User: The target is a receiver box response regulator from Natrialbaceae.

Target sequence: MQVLVAEDDEHINEMLVYRLETAGYDVISFQNGDECWEYLKDTDEPPDALLLDVMMPGMDGFDVLRRLREYDFDPEPAVIIVSGRGLEQDVLTGFDLGVDDYVTKPFSPSEVVARLRRILQ

Starting nanobody, numbered sequentially along the chain: QVQLVESGGGLVQPGGSLRLSCAASGFTFSKQSMNWVRQPPGKGLEWVSAIAWRGITTYYADSVEGRFTIIRDNDKKMVYLQMTSLKTEDTAVYYCARVIVLNFFGGEIRFDPEGQGTQVTVSS

Co-folded model of the target and the binder:
């Protein structure tokens, strides 16, 4: 199974990639939303899941999610939003856009893997 | 054409339990997150709980977390709210609803209750 990570913080990005690869996933990562979206619309094999940070330079995680769902992949990739924004309105906005889970920072990598496994099984 | 029909409300004593049901039609239910909202006497709508479209992930208002459980059945196009340890403050008309994002970049939202709601009264 392939997981896409979009996270602008290099340290967090590398930590997530390492933990996901150790859990047995194939991982591709980006540090901004524009590169993430260019990959998604050009790929022959979309990922099974995305971990998207909301706050990224350029296209943010909600923008990527909205475009992903409008592009209407089949099957639809699962999406977990990862965010320092935990306000009720932020979570509900993600749910309206078709997010599968919303994880607030700070988080443990083990928590992210557990949530991903629950959604993908 | 959209229909949301709530049921299961009633009068209960504090500490009691109720299970609310919501039957949905007129939209692609399996592609839509669903919410419970409530209107206490003399107040506006208050968000209670949400469930993601796949039915795996749930989220709750602080005031009900640990006491309420939201569930969905996409095959039957149903949403449920299992309420336990009810308090007088939970007295309200309960609606299931879809969220409407009014301002995507600002995170401004509104709930779209379409049904008559179901009355929950918690009183000794």
């Amino acid at each position: 199974m392939q997981v896409l990570v979009a996270e602008d913080d290099e340290h967090i990005n590398e930590m997530l990639v390492y933990r996901l690869e150790t859990a047995g996933y194939d991982v591709i990562s980006f540090q901004n939303g524009d590169e993430c979206w260019e990959y998604l619309k050009d790929t022959d094999e979309p990922p099974d899941a995305l971990l998207l940070d909301v706050m990224m330079p350029g296209m943010d995680g909600f923008d990527v999610l909205r475009r992903l769902r409008e592009y209407d992949f089949d099957p639809e990739p699962a999406v977990i939003i990862v965010s320092g924004r935990g306000l009720e309105q932020d979570v509900l906005t993600g749910f309206d856009l078709g997010v599968d889970d919303y994880v607030t920072k700070p988080f443990s990598p083990s928590e992210v893997v557990a949530r991903l496994r629950r959604i993908l099984q | 054409q959209v229909q949301l029909v709530e049921s299961g409300g009633g009068l209960v004593q504090p500490g009691g339990s109720l299970r609310l049901s919501c039957a949905a039609s007129g939209f692609t239910f399996s592609k839509q997150s669903m919410n419970w909202v409530r209107q206490p006497p003399g107040k506006g709508l208050e968000w209670v709980s949400a469930i993601a479209w796949r039915g795996i992930t749930t989220y709750y208002a602080d005031s009900v977390e640990g006491r309420f459980t939201i569930i969905r059945d996409n095959d039957k196009k149903m949403v449920y709210l299992q309420m336990t340890s009810l308090k007088t403050e939970d007295t309200a008309v309960y609606y299931c609803a879809r969220v409407i994002v009014l301002n995507f970049f600002g995170g401004e939202i509104r709930f779209d209750p379409e049904g008559q709601g179901t009355q929950v009264t918690v009183s000794s």

All structures and binding changes here are computed predictions, not measurements.

What consequence does the binder replacement Phe104Leu have for binding?

Expert: Predicted binding becomes much stronger, making this design the current lead. Phe104 rests against the target's helical residues Phe62, Thr93 and Leu97. Leucine keeps only Phe62, while binder Tyr59 gains contact with target Glu88. The smaller hydrophobic side chain may let the binder settle better.

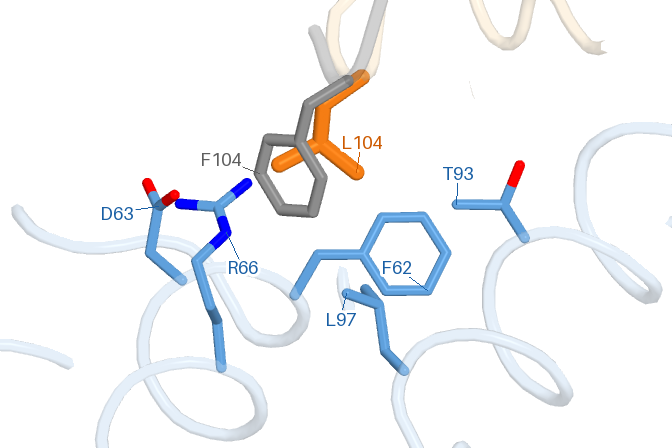
Phe104Leu, with the old side chain gray, the new one orange, and target residues including Phe62, Thr93 and Leu97 blue. Here and below, any dashes link polar atoms that lie close in one sampled model; the text goes by what most predictions agree on, which may be fewer bonds.

User: Predict the outcome of Ser33His on complex formation.

Expert: Complex formation is predicted to be strongly disfavoured. Ser33 lies against target Phe95 and hydrogen-bonds to its backbone. With histidine, no reliable binding arrangement emerges, suggesting too little room for a ring.

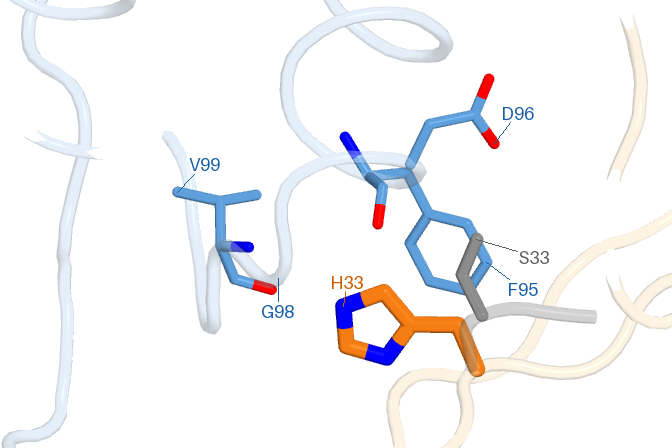
Ser33His beside target Phe95 and Asp96.

User: Is binding worse or better with Ile51Leu/Arg54Val/Leu104Val?

Expert: Much worse in the prediction, which cannot place the binder confidently. Arg54 forms a salt bridge with target Asp100, Leu104 meets target Phe62, and Ile51 only grazes target Phe95. Losing the bridge is a plausible cause, but the replacements cannot be separated.

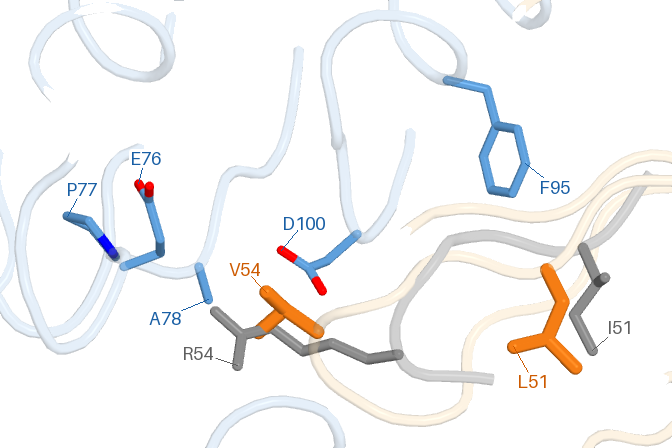
Arg54Val and Ile51Leu with target Glu76, Phe95 and Asp100.

User: What does Lys31Asn/Arg54Asn/Ile109Asn do to binding?

Expert: Binding is expected to become far weaker, with no dependable placement. Neutral asparagines cannot reproduce the salt bridges from Lys31 to target Asp72 and Glu76, or from Arg54 to target Asp100. Asparagine probably also substitutes poorly for Ile109 against target Gln89 and Leu92.

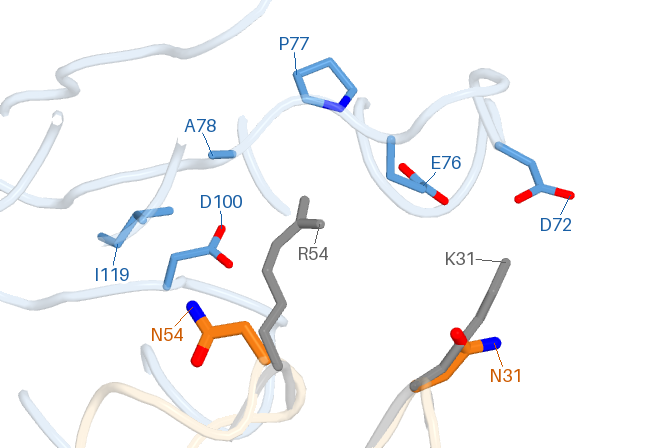
Arg54Asn and Lys31Asn overlaid on the lead's pose, with target Asp72, Glu76 and Asp100.

User: How should Lys31Asp/Thr57His/Leu104Phe affect complex formation?

Expert: It is predicted to be heavily disfavoured, leaving the geometry uncertain. Asp31 would bring negative charge toward target Asp72 and Glu76. Histidine could disturb the hydrogen bond from Thr57 to the target's Asp100 backbone, and position 104 regains the less favourable phenylalanine. Any of these may contribute.

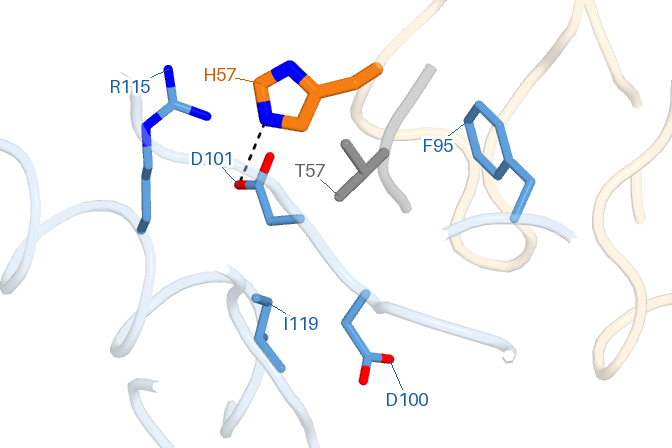
Thr57His near target Asp100 and Asp101.

User: Is binding worse or better with Lys31Asn alone?

Expert: Far worse, as modelled, again without a convincing complex. The salt bridges to the target's acidic loop at Asp72 and Glu76 therefore appear important. This replacement could suffice to explain the triple-asparagine result, though that does not show the other two are harmless.

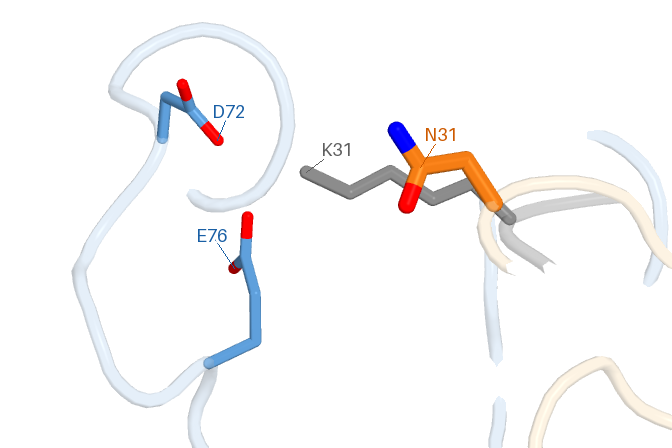
Lys31Asn with target Asp72 and Glu76.

User: What consequence does Ala50Ser/Val101Ser/Gly107Glu have?

Expert: Computed binding becomes much weaker, and the binder's position is unresolved. In the current lead, Ala50 touches target Phe95, Val101 sits against target Thr93 and Asp96, and Gly107 skims target Gln89, Asp90 and Thr93. The serines may weaken nonpolar packing, while glutamate may be repelled by Asp90.

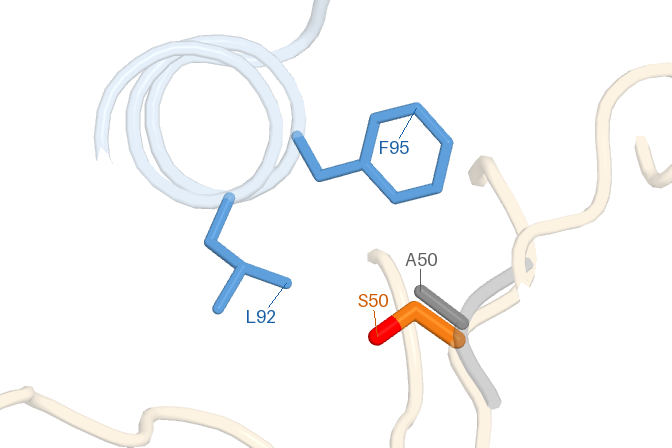
Ala50Ser near target Leu92 and Phe95.

User: Predict the effect of Phe105Ser on complex formation.

Expert: Complex formation is predicted to be favoured, and Ser105 joins Leu104 in the current lead. Phe105 hardly reaches target Arg85, whereas Ser105 hydrogen-bonds to it through the binder's backbone. Shedding a little-used ring may help this loop approach the target.

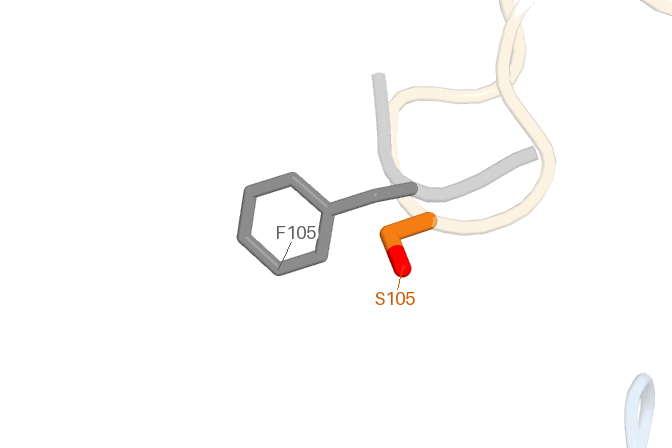
Phe105Ser, with no target residue close enough to be drawn.

User: Does Ala50Trp/Tyr59Lys/Leu104Glu make binding worse or better?

Expert: Much worse, by prediction. Ala50 and Tyr59 both meet target Phe95, and Tyr59 also covers Glu88, Val91 and Leu92 on that helix. After the replacements the binder shifts: Trp50 and Lys59 lie against target Tyr102, and Lys59 pairs with target Asp101 but approaches the like-charged Arg115. Glu104 lacks leucine's contacts with target Phe62 and Leu97. The new interactions apparently cannot make up for the lost hydrophobic packing.

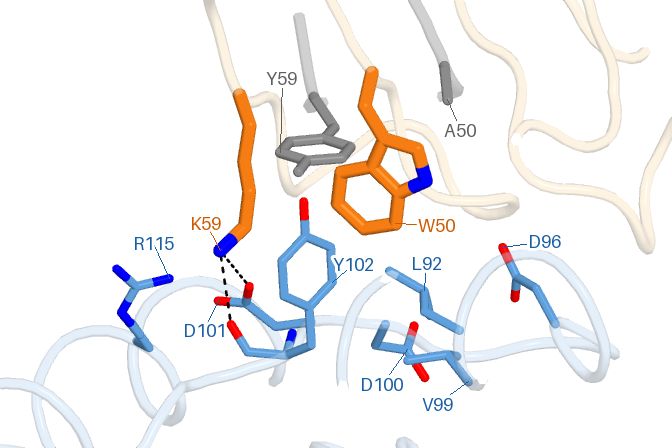
Tyr59Lys and Ala50Trp with target Asp101, Tyr102 and Arg115.

User: What happens to binding with Ile109Ala?

Expert: It is predicted to become far weaker, with no trustworthy arrangement. Ile109 nestles against target Gln89 and Leu92, and alanine is probably too short to cover that part of the helix.

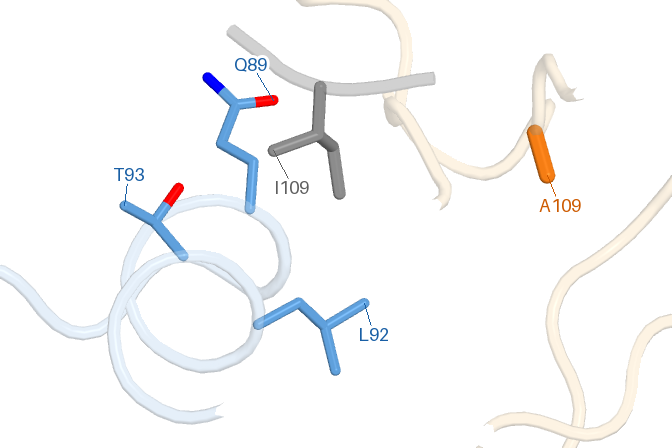
Ile109Ala overlaid on the lead's pose, with target Gln89, Leu92 and Thr93.

User: What is the outlook for complex formation with Val99Glu/Ser105Lys/Gly107Val?

Expert: It is predicted to be strongly disfavoured, and no clear binding mode appears. Val99 contacts target Asp96 and Ser105 bonds to target Arg85, so both replacements could bring like charges together. Branched Val107 might also crowd the target near Asp90. Their individual shares are unknown.

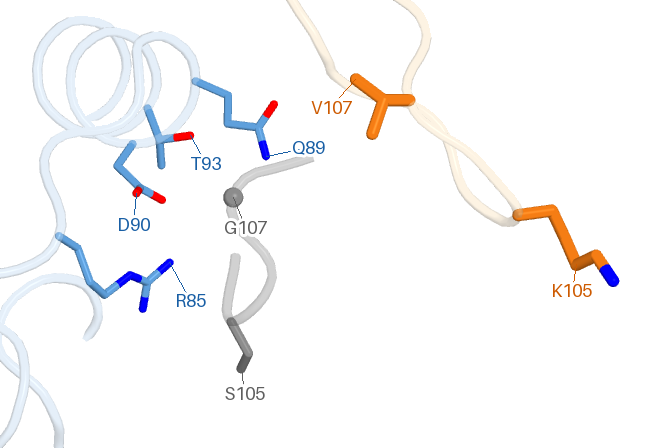
Gly107Val and Ser105Lys overlaid on the lead's pose, with target Arg85, Gln89 and Asp90.

User: Is binding worse or better with Ser33Thr/Ile51Leu/Gly107Ala?

Expert: Predicted binding is far worse, with the binder's placement in doubt. Ser33 sits against target Phe95, where threonine's extra methyl might not fit. Ile51 and Gly107 only brush the target, so the contacts do not clearly explain why such modest changes cost so much.

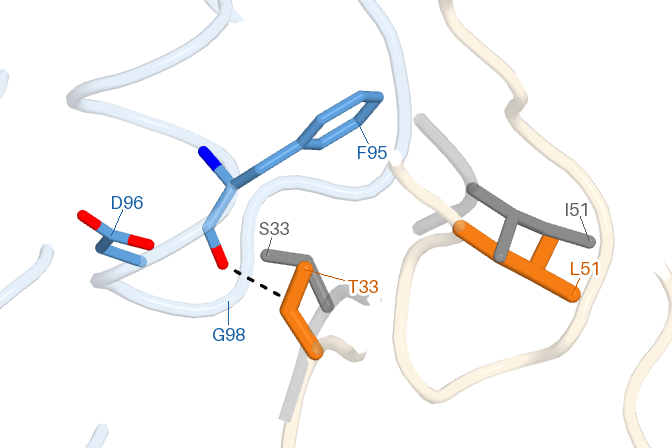
Ser33Thr and Ile51Leu near target Phe95, Asp96 and Gly98.

User: What consequence does Gln32Glu have for binding?

Expert: Modelled binding becomes much weaker. Neutral Gln32 scarcely meets target Asp96, but glutamate puts a negative charge beside it, and binder Ser105 loses its backbone bond to target Arg85. Since the side chain's shape changes little, repulsion is the likely cause.

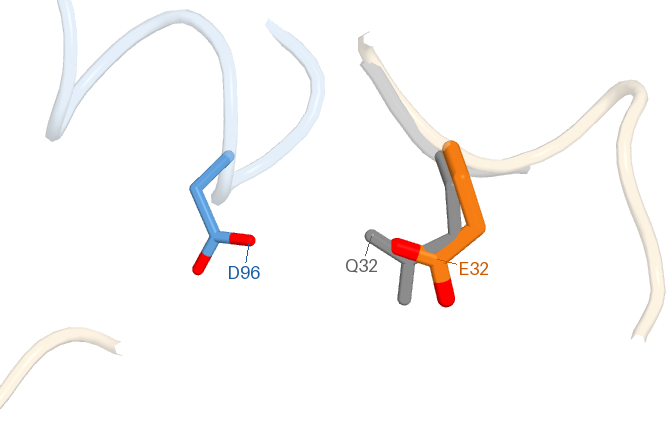
Gln32Glu beside target Asp96.

User: Predict the outcome of Ser33Ala/Thr58Ser/Gly107Ser on complex formation.

Expert: Complex formation is predicted to be favoured, so all three enter the current lead. Where Gly107 makes only glancing contact, Ser107 hydrogen-bonds to target Arg85 and Asp90 and fits against Gln89 and Asp90. Ala33 keeps the contact with target Phe95, Ser58 just reaches that ring, and binder Ala52 gains contact with target Asp100. The new hydrogen bonds are a plausible explanation, but no design isolates them.

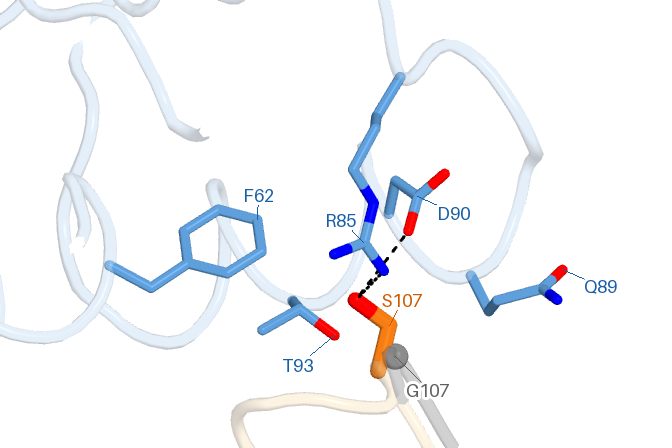
Gly107Ser with target Arg85, Gln89 and Asp90.

User: Is binding worse or better with Trp53Arg/Ser107Gly/Ile109Leu?

Expert: Worse, according to the prediction. Arg53 keeps tryptophan's hydrogen bond to the target's Gly98 backbone and adds a salt bridge with target Glu76, but lies near the target's positive Arg69. Gly107 gives up serine's hydrogen bonds, and Leu109 loses isoleucine's hold on target Gln89 and Leu92. Binder Arg54 and Thr57 also lose bonds to the target backbone. Together these costs seem to outweigh the new bridge.

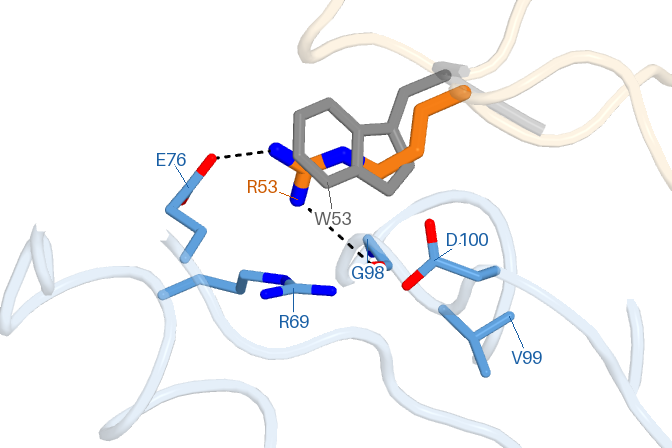
Trp53Arg among target Arg69, Glu76 and Gly98.

User: What does Arg54Glu do to binding?

Expert: Binding is expected to become far weaker, with no credible complex. Despite lying near target Arg69, Arg54 pairs with target Asp100 and hydrogen-bonds to the target's Glu76 backbone. Reversing its charge probably turns attraction to Asp100 into repulsion.

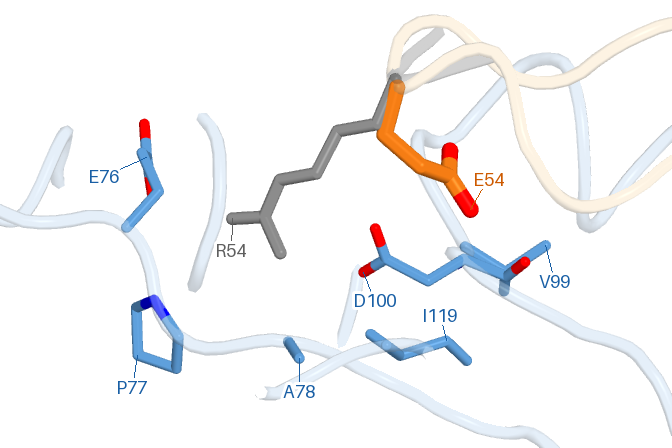
Arg54Glu overlaid on the lead's pose, with target Glu76 and Asp100.

User: Which design is best overall, and what does this target want from a binder?

Expert: The best carries Ser33Ala/Thr58Ser/Phe104Leu/Phe105Ser/Gly107Ser. It is predicted to bind far better than the start, with a confidently modelled interface.

Final sequence: QVQLVESGGGLVQPGGSLRLSCAASGFTFSKQAMNWVRQPPGKGLEWVSAIAWRGITSYYADSVEGRFTIIRDNDKKMVYLQMTSLKTEDTAVYYCARVIVLNLSGSEIRFDPEGQGTQVTVSS

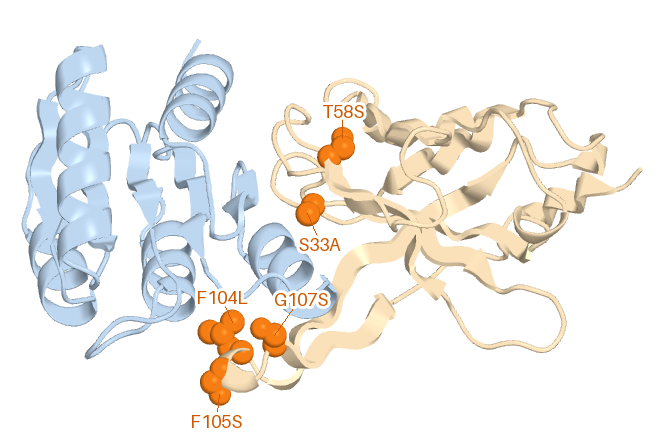
The final complex, with the target pale blue, the binder pale orange and side chains that differ from the start as orange spheres.

The predictions favor hydrophobic coverage of the target helix running from Glu88 to Leu97. Binder Trp47, Tyr59, Ile109 and Phe111 gather around target Leu92, while Val99 and Val101 meet target Asp96. Small side chains at binder positions 33, 50 and 52 appear to suit target Phe95, and leucine is preferred over phenylalanine at 104, beside target Phe62.

Around that core, they favor positive Lys31 and Arg54 on the binder, facing the target's acidic loops at Asp72 and Asp100. Small serines at 105 and 107 suit the area around target Arg85 and Asp90, although only Ser105 is assessed alone.

They argue against removing the charge at binder position 31, placing acids at 32 or 54, putting a bulky residue at 33, or shortening Ile109.